# Mutating a nanobody against a phage DNA packaging protein

The starting design was a 114-residue nanobody set against a mostly helical surface of its target, a bacteriophage QLRG family DNA packaging protein from Clostridia, possibly just one domain of it.

Target sequence: MVSLNETKAFLRIDSSHEDALITSFITSAEDIVESVLRYPLSDFLLDGGTLPELVKTTVWYVVSQFYEFRENVDIRKLTETASLLLTSYRRKEW

Starting design: QVQLVESGGGLVQAEGSLRLSCLVSGDVFDVISMGWYRQAPGKQREFVARIRSSGRTDYADSVRGRFTISKDNSKKTLYLQMGSLQPEDTAVYYCRLLASRLYWGQGTQVTVSS

In silico complex, binder last:
């Protein structure tokens, strides 16, 4: 759902030799953001099929942390940060 | 401490089936998702399948319809049922756990002969 090419642009990565690794980080980041939002990411798509900018930027932030810290990433703290960033998109009625 | 132990790999003829298992040992909390990745010689590791804590699953296009991911929480085990295997499925298959940390297993070899 989140684009590999846009993610690489956000991370300022020009080569393709880490594309599979970055794709795996995108997958993990989407799972984390989805767990914070408590709904599939597809439920937040705008008209035209794009995610809201804050949601997409949060995914990119999470990918950046996986890219920097790899196996040492602290997912608990990362999830807390994502939750704070996405307060306006969480469905509190539930 | 948390470890992932894959099993069930081996040699199988084309069109055959295998079931991979991944046992999660140790105390793990806040499980977000689990999945399978694979790496063929000389290639990058690629996504195969994942299952989220909600039960929603995703598959790579290359395995959709042939592979089924599932989990048994009581046994702390993730499964990958692989059917209609082709030589192109030959790889080391890795279990992944996304929880308080990101965990990887050591991998299990799957070899599909023609």
């Amino acid at each position: 759902m989140v684009s590999l090419n846009e993610t690489k642009a956000f991370l300022r990565i020009d080569s393709s030799h880490e594309d599979a690794l970055i794709t795996s980080f995108i997958t993990s980041a989407e799972d984390i953001v989805e767990s914070v939002l408590r709904y599939p990411l597809s439920d937040f798509l705008l008209d035209g099929g794009t995610l809201p900018e804050l949601v997409k930027t949060t995914v990119w932030y999470v990918v950046s942390q996986f890219y920097e810290f790899r196996e040492n990433v602290d997912i608990r703290k990362l999830t807390e940060t994502a939750s704070l960033l996405l307060t306006s998109y969480r469905r509190k009625e539930w | 401490q948390v470890q992932l132990v894959e099993s069930g790999g081996g040699l199988v003829q084309a069109e055959g089936s295998l079931r991979l298992s991944c046992l999660v040992s140790g105390d793990v909390f806040d499980v977000i998702s689990m999945g399978w990745y694979r790496q063929a010689p000389g290639k990058q590791r690629e996504f195969v399948a994942r299952i989220r804590s909600s039960g929603r699953t995703d598959y790579a296009d290359s395995v959709r319809g042939r592979f089924t991911i599932s989990k048994d929480n009581s046994k702390k085990t993730l499964y990958l049922q692989m059917g209609s295997l082709q030589p192109e499925d030959t790889a080391v298959y890795y279990c992944r756990l996304l929880a308080s940390r990101l965990y990887w297993g050591q991998g299990t070899q799957v070899t599909v002969s023609s």

Every structure and binding outcome here was computed, and none was measured. Numbering runs sequentially along each chain, without an antibody numbering scheme.

The binder's CDR2 arginines, R50, R52 and R56, formed salt bridges across an acidic stretch of the target, E30, D31 and E34. CDR1 lay against target D31 and I32 and reached target R76, while CDR3 met target S28, D31, I32, F66, E71 and I75. From the framework, Y37 rested on target S24, and Q44 hydrogen-bonded to the backbone of target H17 and A20.

Each new design was built from, and compared with, the best so far, called the working design.

## L to Y at position 98

When L to Y at position 98 was introduced, the predicted complex was far weaker. This CDR3 leucine had nestled against target S28, I32 and I75, and with tyrosine no reliable pose emerged. A rigid ring tipped with a hydroxyl may have been too large for that mostly nonpolar space.

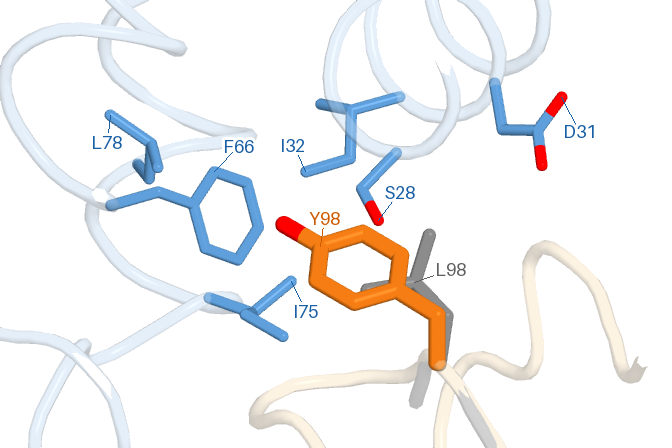
L to Y at position 98, overlaid on the earlier pose near target S28, I32 and I75, with the old side chain gray, the new one orange and target residues blue. Throughout, dashed lines are the polar contacts of just the one model drawn; some don't hold up in repeat predictions, and the text doesn't count them.

## S to K at position 100

Next came S to K at position 100, which gave a much looser predicted binder. The CDR3 serine had made a backbone-to-backbone hydrogen bond with target I75, whereas the lysine design could not be placed with confidence. A long, positive side chain may have been unwelcome near target R76.

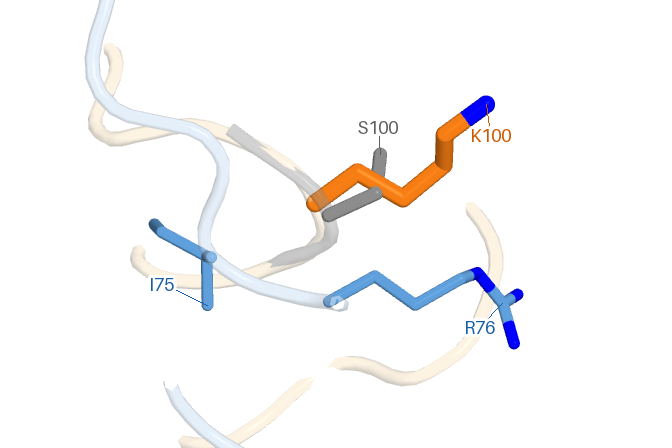
S to K at position 100, with target I75 and R76.

## D to S at position 58

With D to S at position 58, the modelled interaction gained strength, and this became the working design. Neither residue at this CDR2 position touched the target consistently, and binder R50 actually lost its hydrogen bond to the backbone of target T27. The contacts did not explain the gain, though shedding a negative charge may have helped against an acidic surface.

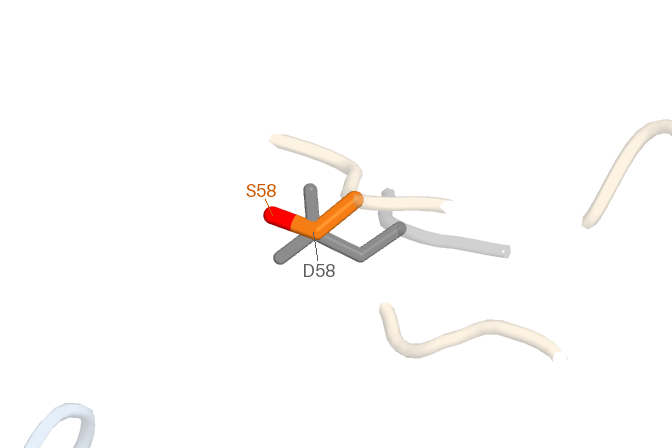
D to S at position 58, with no target residue close enough to be drawn.

## S to N at position 100

Compared with the working design, the binder carrying S to N at position 100 showed about the same predicted affinity, so serine stayed. In the working design the serine only grazed target I75, and asparagine brushed I75 and R76. The position apparently had room for a modest, neutral side chain, though not for lysine.

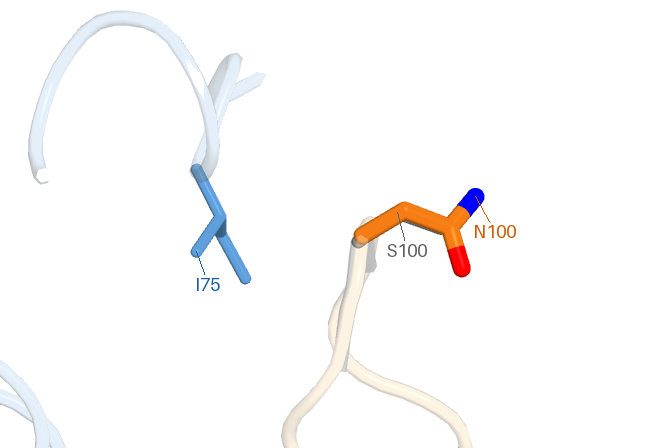
S to N at position 100, beside target I75.

## L to F at position 98

For L to F at position 98, predicted affinity went sharply down. Leucine's contacts with target S28, I32 and I75 gave way to an uncertain pose. Since phenylalanine lacks tyrosine's hydroxyl, the two results together pointed to the ring's size or shape as the problem.

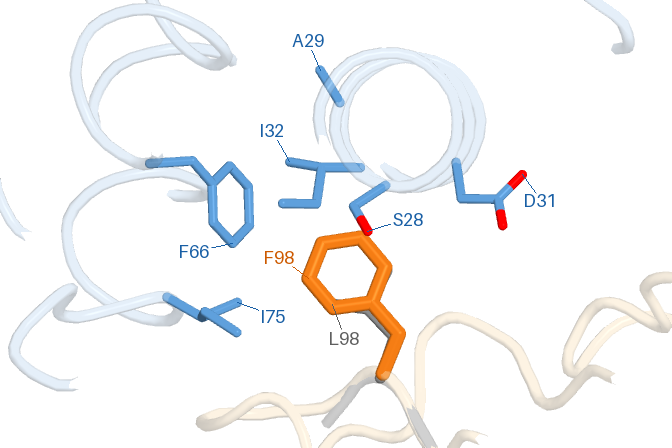
L to F at position 98, overlaid on the earlier pose near target S28, I32, F66 and I75.

## R to P at position 50

Once R to P at position 50 was made, the modelled complex was much weaker. The arginine had lain along target T27 and D31 and formed salt bridges with E30 and D31. Proline offers neither that reach nor that charge, and it can distort a strand. Any of these could explain why no dependable pose was found.

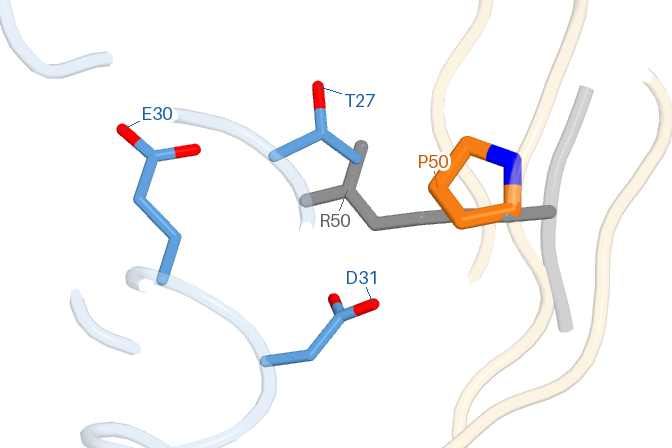
R to P at position 50, with target T27, E30 and D31.

## S to T at position 33

The mutation S to T at position 33 yielded a far looser predicted binder. This CDR1 serine had sat against target D31 and hydrogen-bonded to it. Threonine keeps the hydroxyl and adds only a methyl group, yet the design had no settled pose, suggesting very little spare room.

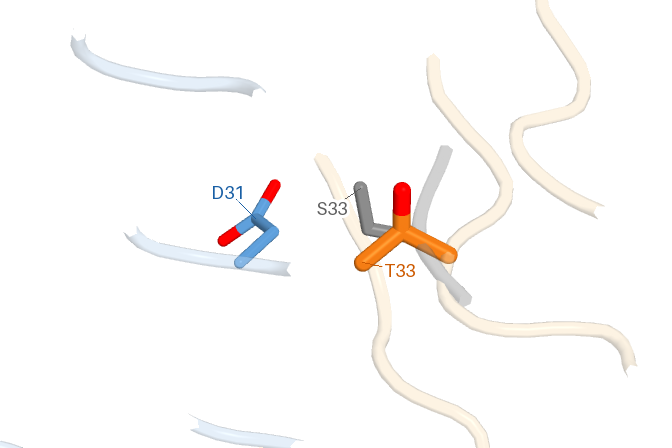
S to T at position 33, next to target D31.

## A to V at position 99

The interaction made by the design with A to V at position 99 was predicted to lose much of its strength. Alanine had only skimmed target I75, so lost contacts hardly explained why the valine design could not be positioned reliably. A branched side chain may have disturbed the shape of CDR3.

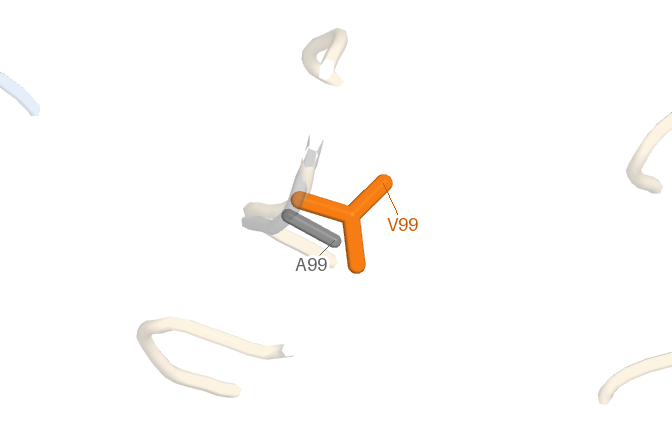
A to V at position 99, with no target residue near enough to be drawn.

## A to W at position 99

Relative to the working design, A to W at position 99 brought a large loss of predicted affinity. Alanine's light touch on target I75 might suggest space for a big hydrophobic group, but tryptophan left the pose unresolved. As with valine, the loop seemed to need something smaller.

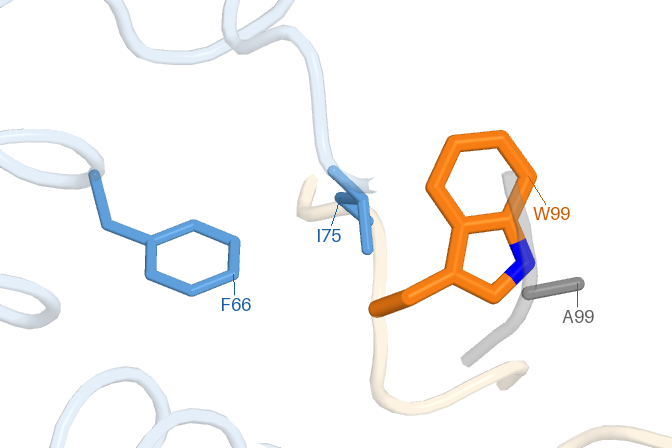
A to W at position 99, overlaid on the earlier pose near target F66 and I75.

## R to W at position 56

With R to W at position 56, computed affinity stayed roughly level, and arginine was retained. It had formed a salt bridge with target E34 and leaned on P40. Tryptophan instead lay against target E34, Y39 and P40, while binder R52 settled against target D31. The added surface contact plausibly made up for the missing charge pair.

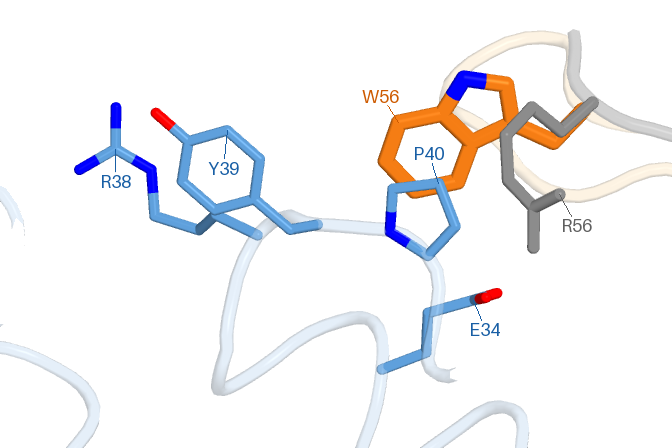
R to W at position 56, with target E34, R38, Y39 and P40.

## R to Y at position 96

When R to Y at position 96 was introduced, the predicted complex was far tighter, and this became the working design, with S58 carried along. The CDR3 arginine had hydrogen-bonded to target S28 and formed a salt bridge with D31, whereas tyrosine merely brushed T27.

The contacts alone did not account for this. Binder R50 and R52 already paired with target D31, so another arginine may have added crowding and a cost for stripping away water. Tyrosine may also have supported the neighbouring binder residues better.

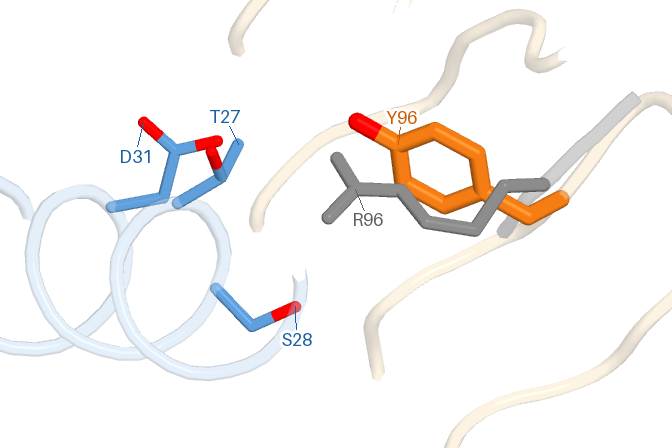
R to Y at position 96, with target T27, S28 and D31.

## S to R at position 33

The next design carried S to R at position 33 and was predicted to bind far more loosely. In principle, arginine could have turned serine's hydrogen bond with target D31 into a salt bridge, but no trustworthy pose appeared. As with threonine, size was the likely obstacle.

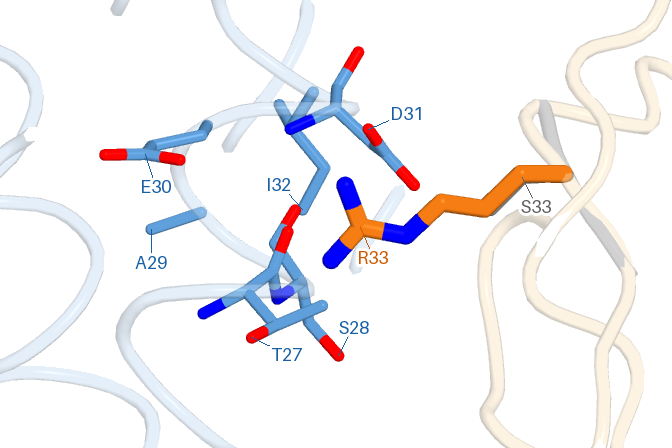
S to R at position 33, overlaid on the earlier pose beside target T27 through I32.

## Y to H at position 96

With Y to H at position 96, the modelled interaction lost strength, so tyrosine remained. Its faint contact with target T27 was exchanged for a faint one with S28, and binder L102 gained contact with target F66 and I75. These changes did not explain the loss. Perhaps the smaller, more polar ring filled the local space less well.

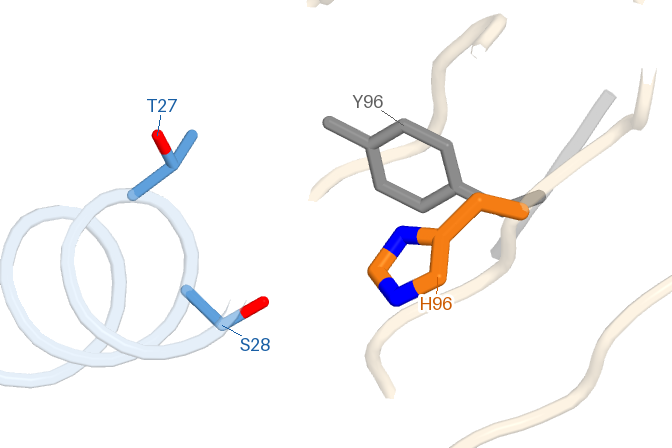
Y to H at position 96, near target T27 and S28.

## S to H at position 33

Against the working design, the binder with S to H at position 33 showed a steep drop in predicted affinity. Histidine can donate a hydrogen bond, as serine had to target D31, but its design could not be placed reliably. Threonine, arginine and histidine differ chemically, yet all are larger than serine, which argued for a size limit.

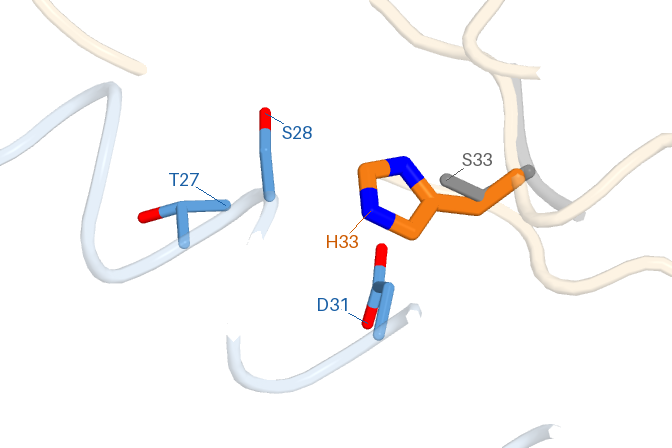
S to H at position 33, overlaid on the earlier pose near target T27, S28 and D31.

## L to T at position 98

For L to T at position 98, expected affinity fell a long way. Leucine had touched target S28 and I32 in the working design, while the shorter, more polar threonine reached only I32. Taken with the aromatic designs, this suggested a space that needed filling but had no room for a ring.

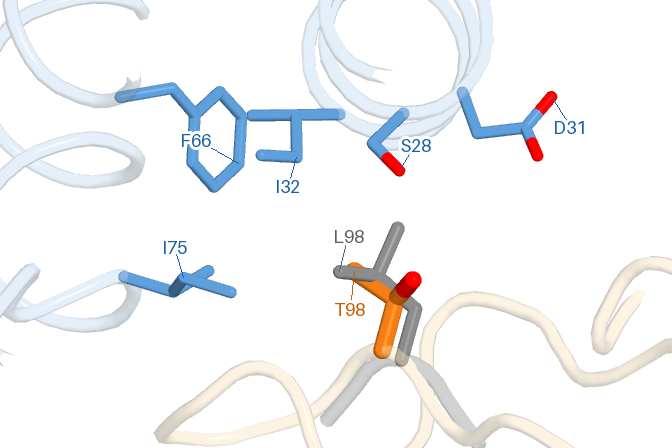
L to T at position 98, with target S28, D31, I32, F66 and I75.

## I to R at position 32

When the binder took I to R at position 32, the computed complex became far weaker. Its CDR1 isoleucine had rested on target D31, I32 and S35. Arginine kept S35 and reached target T79 with a hydrogen bond, but left D31 and I32, and binder S100 lost its backbone bond to target I75. The new polar contact apparently could not replace a close nonpolar fit.

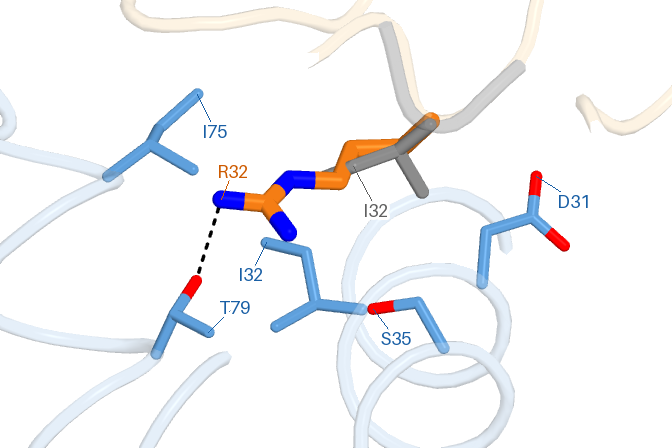
I to R at position 32 of the binder, with target D31, I32, S35 and T79.

## I to Q at position 32

The mutation I to Q at position 32 produced a much looser predicted binder. Isoleucine's contacts with target D31, I32 and S35 gave way to a pose too uncertain to interpret. Glutamine is neutral, so charge alone was unlikely to explain both results here. The loss of a compact hydrophobic side chain fitted both.

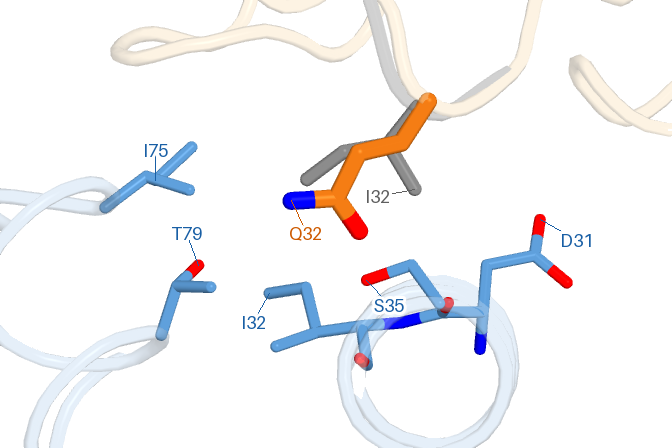
I to Q at position 32 of the binder, overlaid on the earlier pose near target D31, I32 and S35.

## The final design

The best design combined D to S at position 58 with R to Y at position 96. It had a confidently modelled interface and was predicted to bind far better than the starting design.

Final sequence: QVQLVESGGGLVQAEGSLRLSCLVSGDVFDVISMGWYRQAPGKQREFVARIRSSGRTSYADSVRGRFTISKDNSKKTLYLQMGSLQPEDTAVYYCYLLASRLYWGQGTQVTVSS

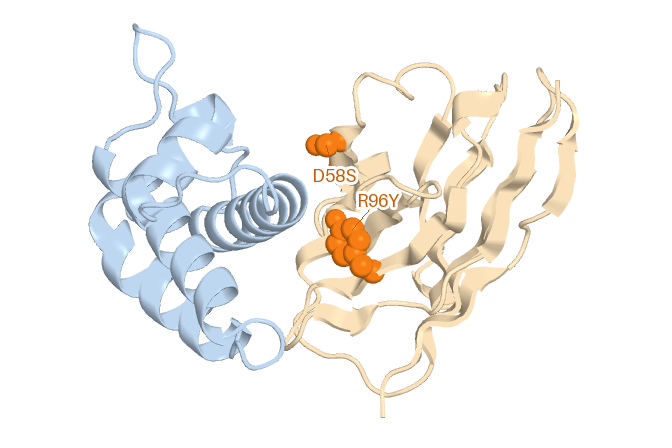
The whole final complex, with the target pale blue, the binder pale orange and the side chains that differ from the start as orange spheres.

## What this target wants from a binder

The predictions favored a close fit around target D31 and I32. On the binder, that meant a small serine at 33 to hydrogen-bond with target D31, a hydrophobic isoleucine at 32, and a leucine at 98 against target S28 and I32. They disfavored anything larger at 33, long polar side chains at 32, and either aromatic rings or threonine at 98.

Along the target's acidic stretch, they favored binder R50 over proline, while position 56 accepted arginine or tryptophan. Binder R52 kept its salt bridges with target D31 and E34 but was never varied, nor were binder D30, Y37, Q44 and R101, which also held contacts in the final complex. In CDR3, the predictions favored alanine over bulkier residues at 99, and serine or asparagine over lysine at 100.

Finally, they favored serine over aspartate at binder position 58 and tyrosine over arginine or histidine at 96. Neither preferred residue made much contact with the target, so positions beside the main contacts deserved attention too, and an existing salt bridge was not always worth keeping.